Minibinder mutations against the Deinococcus SsrA-binding protein

Target, SsrA-binding protein from Deinococcus (possibly one domain of it): MSVVYVNRRANFEYEILERYEAGIVLTGTEVKSIRAGGVDFRDAFARLEDGNIELEGLYIPTYDKGSYNNHEPRRKRRLLLHRSEIQKLRKALVQKGLTLVPTKMYFKGQYVKVEVAVARGKKLHDKRRAEAEKTMKRELREL

Starting design, a 72-residue minibinder: MSEELAEALSDFSPEEARSIIDELTEMLKKNPNLPQEEVYDFGLERGLSDDDTQFVYAEAYQRATGLIMKPP

A model of the two together, with the target as the first chain:
Amino acid sequence: MSVVYVNRRANFEYEILERYEAGIVLTGTEVKSIRAGGVDFRDAFARLEDGNIELEGLYIPTYDKGSYNNHEPRRKRRLLLHRSEIQKLRKALVQKGLTLVPTKMYFKGQYVKVEVAVARGKKLHDKRRAEAEKTMKRELREL
Amino acid sequence: MSEELAEALSDFSPEEARSIIDELTEMLKKNPNLPQEEVYDFGLERGLSDDDTQFVYAEAYQRATGLIMKPP
């Protein structure tokens, strides 16, 4: 019934700190294209500016049957969040090194929702520590 | 008008509902970057919940930015 897009790259490249469900303002051809598949948001990010959130780098292919009324595939898209969520994001994103990335896109009823996450890029030493912990746990079990 | 937007405005006459949408549309034409907190205040002043205001905002923003039908 509903299509779901998951940004698996984001979970690998980022430490996810907090998740929010956002609405997204779309045209009719964009909604039809999302149902058909082919959305690419692996390199997408969101930016909070003056109490608004814009999703940048989201690719939604044109819809074949929507010729001259079609959308621009990589246009910026306005995200919709409740006022308490905007306030929380403003506080969190003041911290240097944090970014807002889309992690999932799906239908909730007739509306498209985007899960966005406050995230920090994984550092090389954090990846090494995680791998060392896995190795140590495996070695302990083998004793 | 979507079913969700129609429900959000169901307590208003058709003329009142149109006026609410048109007014926010004109505000967004003047400032497409109007902070969403101010949009919620706009809705509250007119008796809309924040959830209902989101439906009105999505429509008004699309109209103000030309994301739906372009004028002739």

The target's site combines strands carrying Val25, Arg78, Leu80 and Tyr111, loops bearing Thr27, Gly51, Leu81 and His82, and a helix presenting Arg83, Ile86 and Arg90. The starting binder meets it mainly with helices 3 and 4 and nearby loops. Every structure and every effect on binding here is computed, not measured.

Each round mutates the incumbent, the best design so far, and is judged against it. Mutated residues are always the binder's.

Round 1. Leu34 to Thr and Tyr40 to Val together send computed binding sharply down, and the starting design stays. Loop residue Leu34 normally hydrogen-bonds through its backbone to target Asn52. Tyr40, in helix 3, lies against target His82 and Arg83 and bonds to the Leu81 backbone. The mutant cannot be placed reliably. Valine lacks tyrosine's reach and hydroxyl, a plausible cause, though either mutation could be responsible.

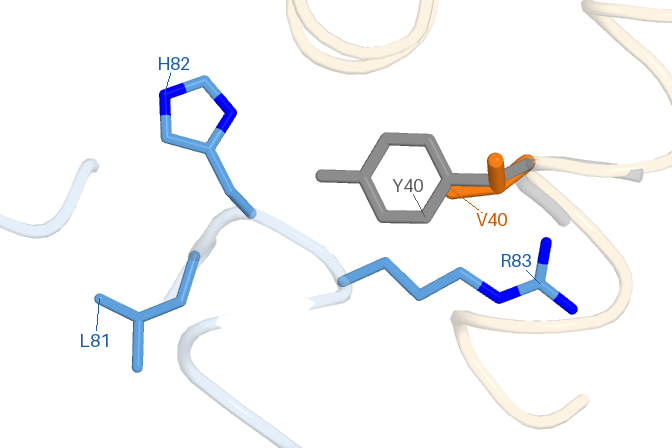
Tyr40 to Val beside target Leu81, His82 and Arg83, with the old side chain gray, the new one orange and target residues blue. The close-ups each come from a single predicted structure, whose polar contacts are dashed; the text follows the consensus of the predictions, so the two can differ.

Round 2. Glu4 to Asp with Val39 to Ala is predicted to boost binding, and both enter the incumbent. In helix 1, Glu4 only rests against target Tyr111, whereas the shorter Asp also hydrogen-bonds to it. Position 39, in helix 3, has no lasting target contact either way. Binder Met69 settles onto target Thr27, while binder Ser2 and Asn33 lose their bonds to Tyr111 and Arg78, respectively. The Asp4 bond may explain the gain, but Ala39 could contribute indirectly.

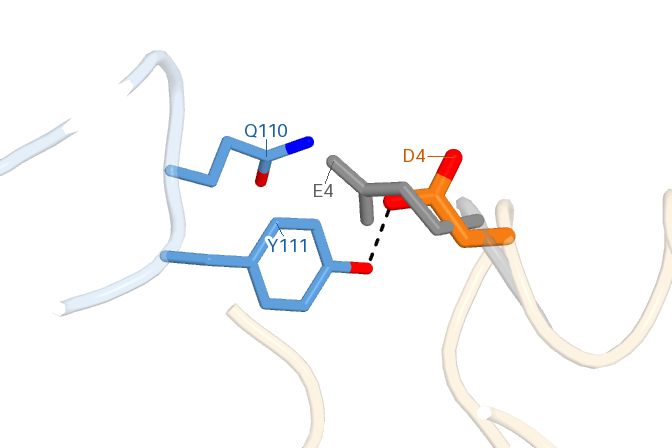
Glu4 to Asp, with target Gln110 and Tyr111.

Round 3. Leu34 to Asn plus Leu67 to His makes the design much less likely to bind, by the model. Asn34 keeps the backbone bond to target Asn52. In the loop after helix 4, Leu67 leans on target Arg75, but His finds no stable partner, and binder Met69 leaves target Thr27. Both mutations replace a hydrophobic side chain with a polar one, and their effects cannot be separated.

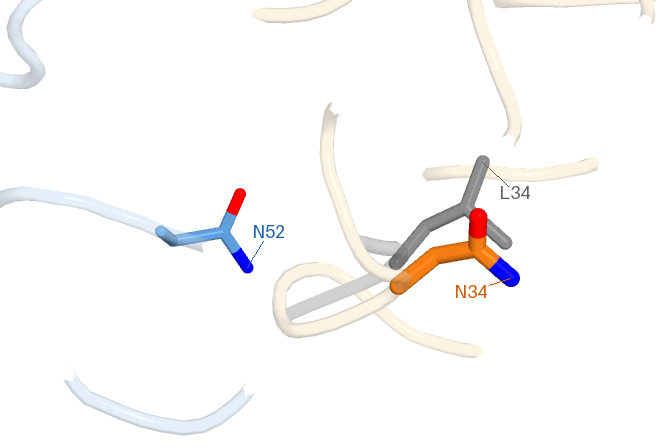
Leu34 to Asn, next to target Asn52.

Round 4. Leu67 to Glu is expected to hurt badly. The contact with target Arg75 disappears, with no salt bridge replacing it, and binder Met69 again comes off target Thr27. This single mutation suggests that position 67 needs nonpolar packing more than a complementary charge.

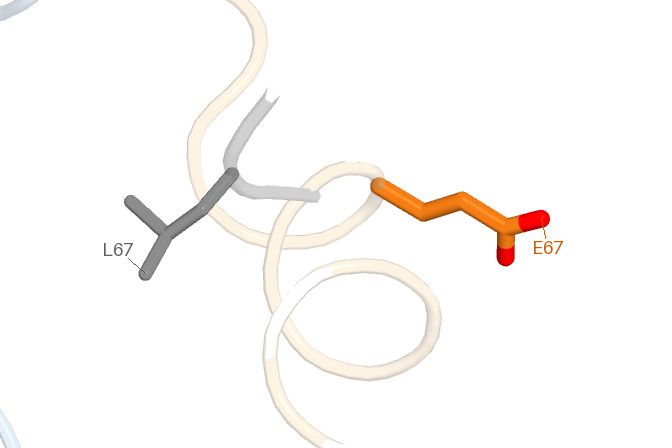
Leu67 to Glu, with the old binder overlaid on the new pose and no target residue near enough to draw.

Round 5. With Leu67 to Trp, computed binding goes down. The large ring sits against target Thr27 and Asn69 instead of Arg75. Binder Gln36 gains contact with target Leu80, but the Asp4 bond to target Tyr111 and the Met69 contact with target Thr27 are lost. Trp probably retains some useful nonpolar packing while fitting less well than Leu.

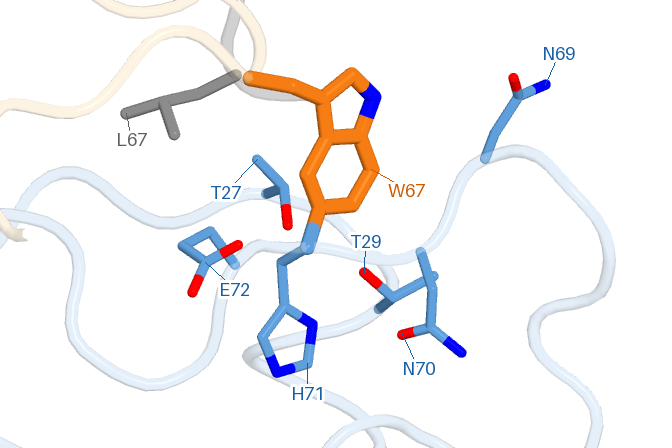
Leu67 to Trp near target Thr27 and Asn69, with the old binder overlaid on the new pose.

Round 6. Gln36 to Arg and Asp41 to Ser, both in helix 3, are predicted to diminish binding. Gln36 hydrogen-bonds to target Asn52 and the Leu79 backbone. Arg gives up those bonds, still touches Ile86, and shifts its backbone pairing from target Gly51 to Asp50. Ser41 drops the salt bridge to target Arg83, which binder Glu37 takes over at the expense of Arg90. Binder Tyr40 also loses target Leu81 and His82. Adding positive charge and removing negative charge probably both suit this arginine-rich patch poorly.

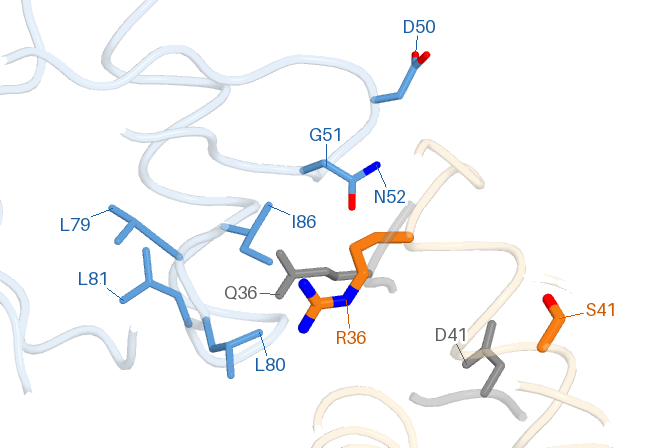
Gln36 to Arg and Asp41 to Ser, with target Asp50, Gly51, Asn52, Leu79 and Ile86.

Round 7. Tyr40 to Arg with Asp41 to Glu brings a steep fall in computed binding. No dependable pose emerges, so the fate of the tyrosine's contacts and of the Asp41 bridge to target Arg83 is unclear. Glu keeps the negative charge, whereas Arg would put a positive one beside Arg83. Together with round 1, this points to a need for Tyr40, although neither round tests it alone.

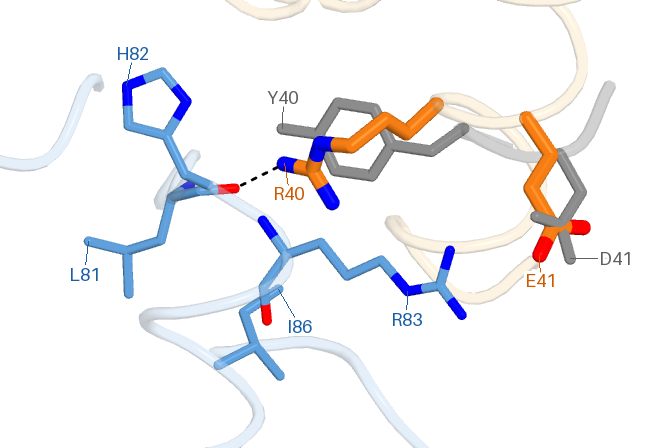
Tyr40 to Arg and Asp41 to Glu, beside target Leu81, His82, Arg83 and Ile86.

Round 8. Asp50 to Ala and Gln54 to Leu, in helix 4, are expected to hurt considerably. In the incumbent, binder Asp50 forms a salt bridge with target Arg83 and Gln54 rests on target Leu80. The mutant has no trustworthy placement. Leucine might seem a natural partner for Leu80, but the pair strips polar groups from a face near His82 and Arg83, which may be the cost.

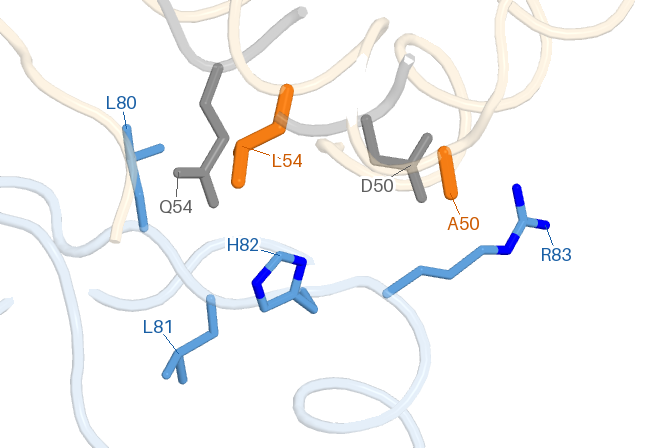
Gln54 to Leu and Asp50 to Ala, with target Leu80, Leu81, His82 and Arg83.

Round 9. Asp51 to Pro leaves computed binding about level, and the incumbent stands. The hydrogen bond to target His82 goes, while binder Gln36 gains a backbone bond to target Asn52. The His82 bond appears dispensable, and proline is probably tolerated because it sits near the start of helix 4, where its ring disturbs little.

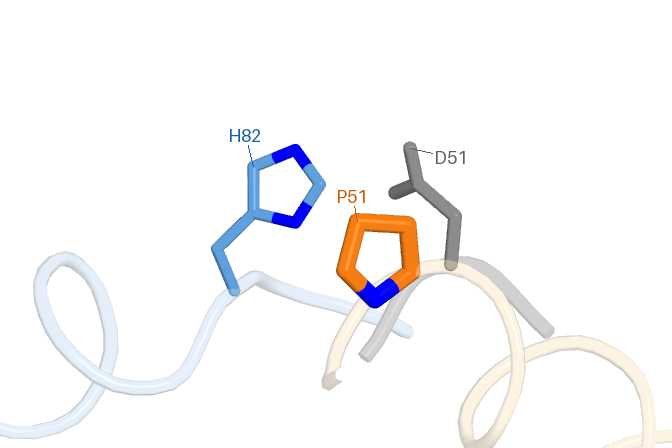
Asp51 to Pro, beside target His82.

Round 10. Asp4 to Glu combined with Asp50 to Ala is predicted to diminish binding greatly. Glu4 still touches target Tyr111 but no longer hydrogen-bonds to it. Ala50 cannot bridge to target Arg83 and only grazes His82. Both losses could matter, and the result fits rounds 2 and 8 without isolating either position.

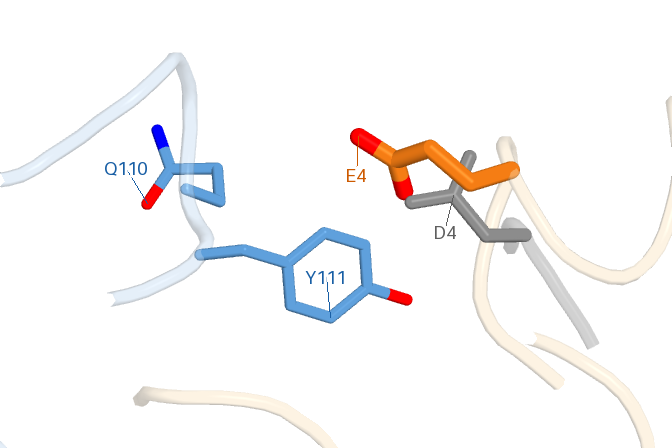
Asp4 to Glu, with target Gln110 and Tyr111.

Round 11. After Gln36 to Trp and Ile68 to Thr, the design is far less likely to bind, by the model. No reliable pose is found. Gln36 nestles among target Gly51, Asn52, Leu79 and Ile86, where a bulky ring may neither fit nor reproduce its hydrogen bonds. Ile68, in the binder's C-terminal strand, has no consistent target contact at this stage, but its replacement could also contribute.

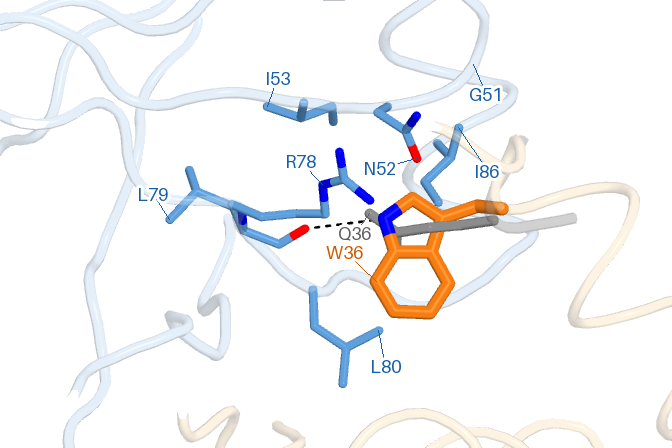
Gln36 to Trp, among target Gly51, Asn52, Leu79, Leu80 and Ile86.

Round 12. Met69 to Tyr makes little difference to computed binding and is not kept. In the C-terminal strand, Met rests on target Thr27, whereas Tyr only brushes Leu26 and Tyr111. The Met69 contact therefore seems to matter little, and its loss probably does not explain rounds 3 to 5.

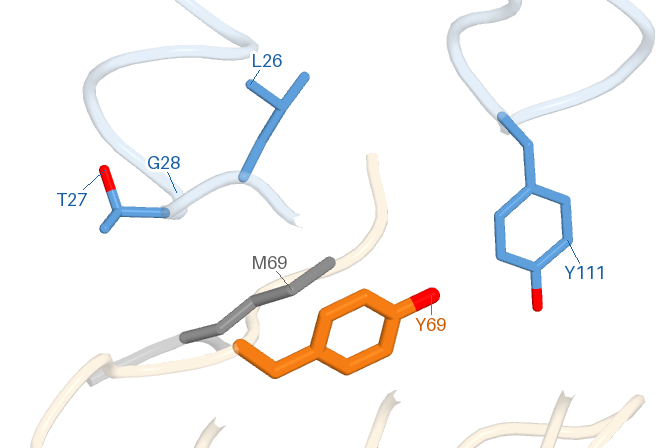
Met69 to Tyr, near target Leu26, Thr27, Gly28 and Tyr111.

Round 13. Met69 to Ala with Lys70 to Asn is expected to help, and both are carried forward. Lys70 has no stable target contact. Asn70 pairs backbone to backbone with target Ile24, hydrogen-bonds to the backbones of Ile24 and Val112, and lies against Tyr111 and Val112. Ala69 only skims target Ile24, Val25 and Leu80. The pose shifts: binder Asn33 regains target Arg78, while binder Asp50, Asp51 and Tyr57 lose their polar links to Arg83, His82 and Arg78, respectively. Asparagine's short amide is well suited to exposed backbone and probably anchors the strand, though the small Ala69 may make room for it.

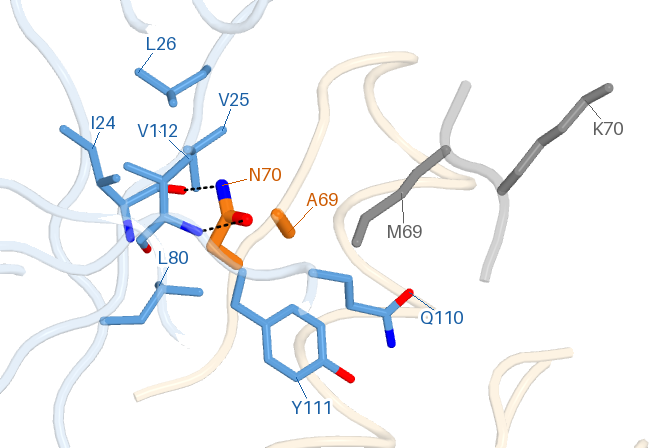
Lys70 to Asn and Met69 to Ala near target Ile24, Val25, Tyr111 and Val112, with the old binder overlaid on the new pose.

Round 14. Computed binding goes up with Gln36 to Glu, which joins the incumbent. Glu keeps the links to target Asn52, Leu80, Leu81 and Ile86 but gives up the bonds to Gly51 and Leu79. Binder Asp50 recovers its salt bridge with target Arg83, and the binder's Tyr40 backbone also bonds to that arginine. Glu is almost the same shape as Gln, so the gain plausibly comes from negative charge near a basic surface and better seating around Arg83.

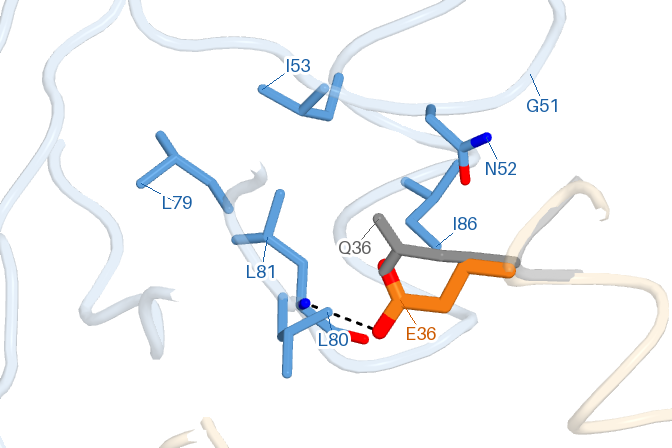
Gln36 to Glu, among target Gly51, Asn52, Leu79, Leu80, Leu81 and Ile86.

Round 15. Ile68 to Leu and Pro71 to Met are predicted to diminish binding markedly. Position 68 now pairs with the backbone of target Leu26, and Leu preserves this. Met71 touches target Tyr111 as Pro does, but loses the backbone bond to Lys113, and binder Pro72 leaves target Leu81. New binder contacts with target Gly51 and Arg78 do not compensate. Losing proline's rigidity and isoleucine's preference for strands may loosen the tail.

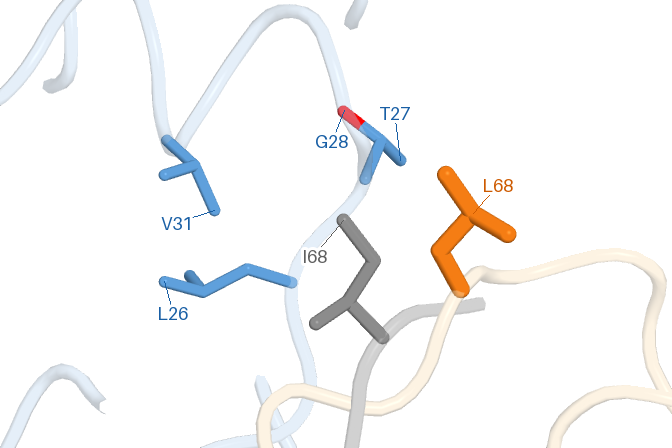
Ile68 to Leu, with target Leu26, Thr27, Gly28 and Val31.

Round 16. Glu37 to Tyr with Asn70 to Val drives computed binding far down. In helix 3, Tyr37 keeps a hydrogen bond to target Gln87 and reaches Arg83, but gives up Ile86 and the salt bridge with Arg90. Val70 rests against target Gly23, Tyr111 and Lys113, with none of asparagine's hydrogen bonds. Binder Asp4 also loses its bond to target Tyr111. Nonpolar contact seems a poor substitute for these polar anchors, though the share of each mutation is unknown.

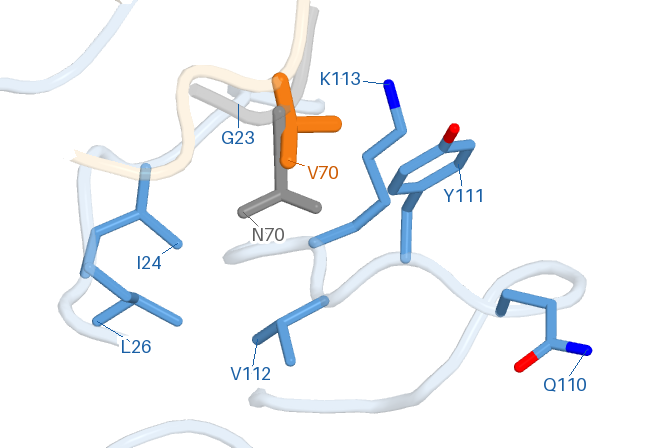
Asn70 to Val, near target Gly23, Ile24, Tyr111, Val112 and Lys113.

Round 17. Pro35 to Asp plus Ile68 to Leu is expected to hurt severely. Asp35, just before helix 3, keeps the contact with target Gly51 and adds a salt bridge to Arg90. Leu68 retains its pairing with target Leu26 and also touches Thr27. These contacts do not explain the drop. Leu68 is shared with round 15, which makes it a suspect, but losing Pro35 could also alter the loop.

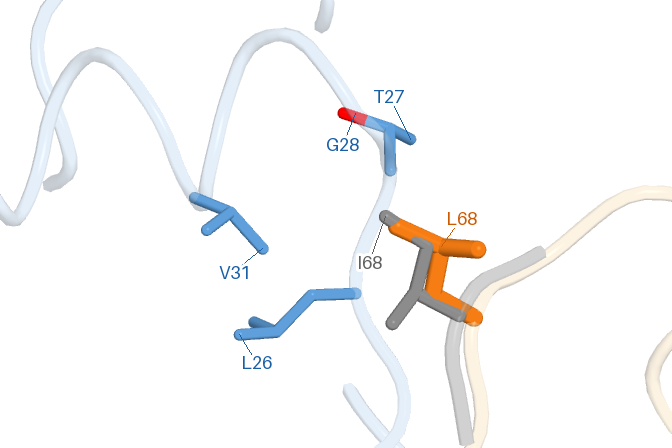
Ile68 to Leu, beside target Leu26, Thr27, Gly28 and Val31.

Round 18. Glu37 to Arg leaves the design less likely to bind, by the model. The contacts with target Ile86, Gln87 and Arg90 all go, and Arg37 only glances off target Arg83. The reversed charge is probably repelled by the target's arginines, which supports keeping an acid here.

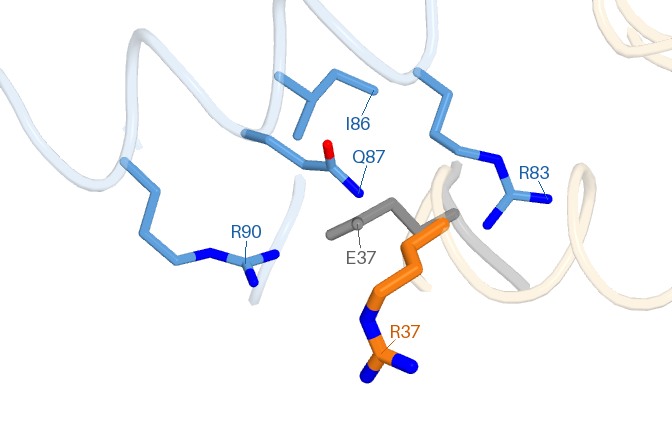
Glu37 to Arg, facing target Arg83, Ile86, Gln87 and Arg90.

Round 19. Computed binding is essentially unchanged by Tyr61 to Leu, and the mutation is not adopted. In helix 4, Tyr61 lies on target Val25, while Leu makes only light contact with Val25, Arg78 and Leu80. An aromatic ring appears unnecessary here.

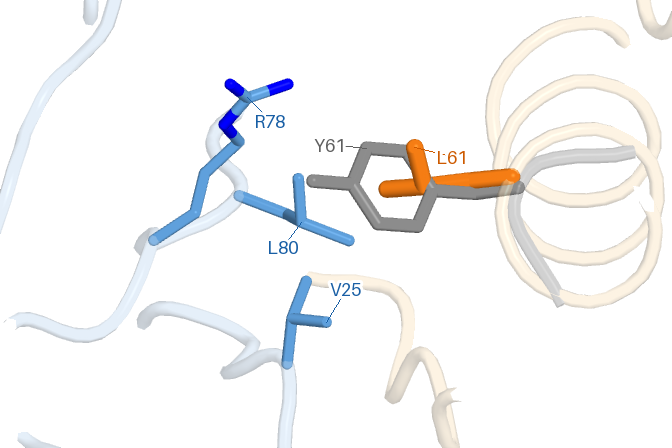
Tyr61 to Leu, with target Val25, Arg78 and Leu80.

The best design overall is the incumbent from round 14, carrying Glu4 to Asp, Gln36 to Glu, Val39 to Ala, Met69 to Ala and Lys70 to Asn. It is predicted to bind far better than the starting design, with a confidently modelled interface.

Final design: MSEDLAEALSDFSPEEARSIIDELTEMLKKNPNLPEEEAYDFGLERGLSDDDTQFVYAEAYQRATGLIANPP

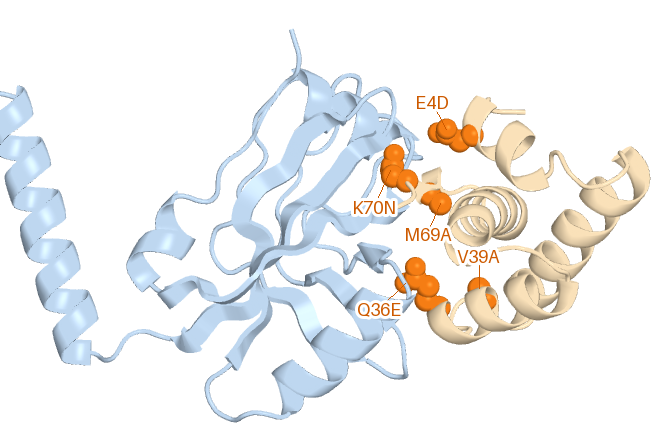
The final complex, with the target pale blue, the binder pale orange and the side chains that differ from the start as orange spheres.

Against this target, the predictions favor an acidic face toward the helix bearing Arg83 and Arg90. On the binder, that means Glu36 tucked against target Leu80 and Ile86, Glu37 bridging to Arg90, and Asp41 and Asp50 bridging to Arg83. Binder Tyr40 adds a ring against target His82 and Arg83 and a bond to the Leu81 backbone. The evidence is most direct for positions 36 and 37, since 40, 41 and 50 change only in pairs.

The predictions also favor a tail that follows the target's exposed backbone: medium-sized, nonpolar Leu67 against target Val25 to Thr27, Ile68 paired with Leu26, the Asn70 amide bonded to Ile24 and Val112, and Pro71 and Pro72 bonded to Lys113. Binder Asp4 offers a short acid to target Tyr111. Binder positions 51, 61 and 69 look more forgiving.

The models argue against positive charge at 36, 37 or 40, a bulky ring at 36, and polar or oversized residues at 67. Replacing Ile68, Asn70, Pro35 or Pro71 also looks risky, although each of those replacements is seen only alongside another mutation.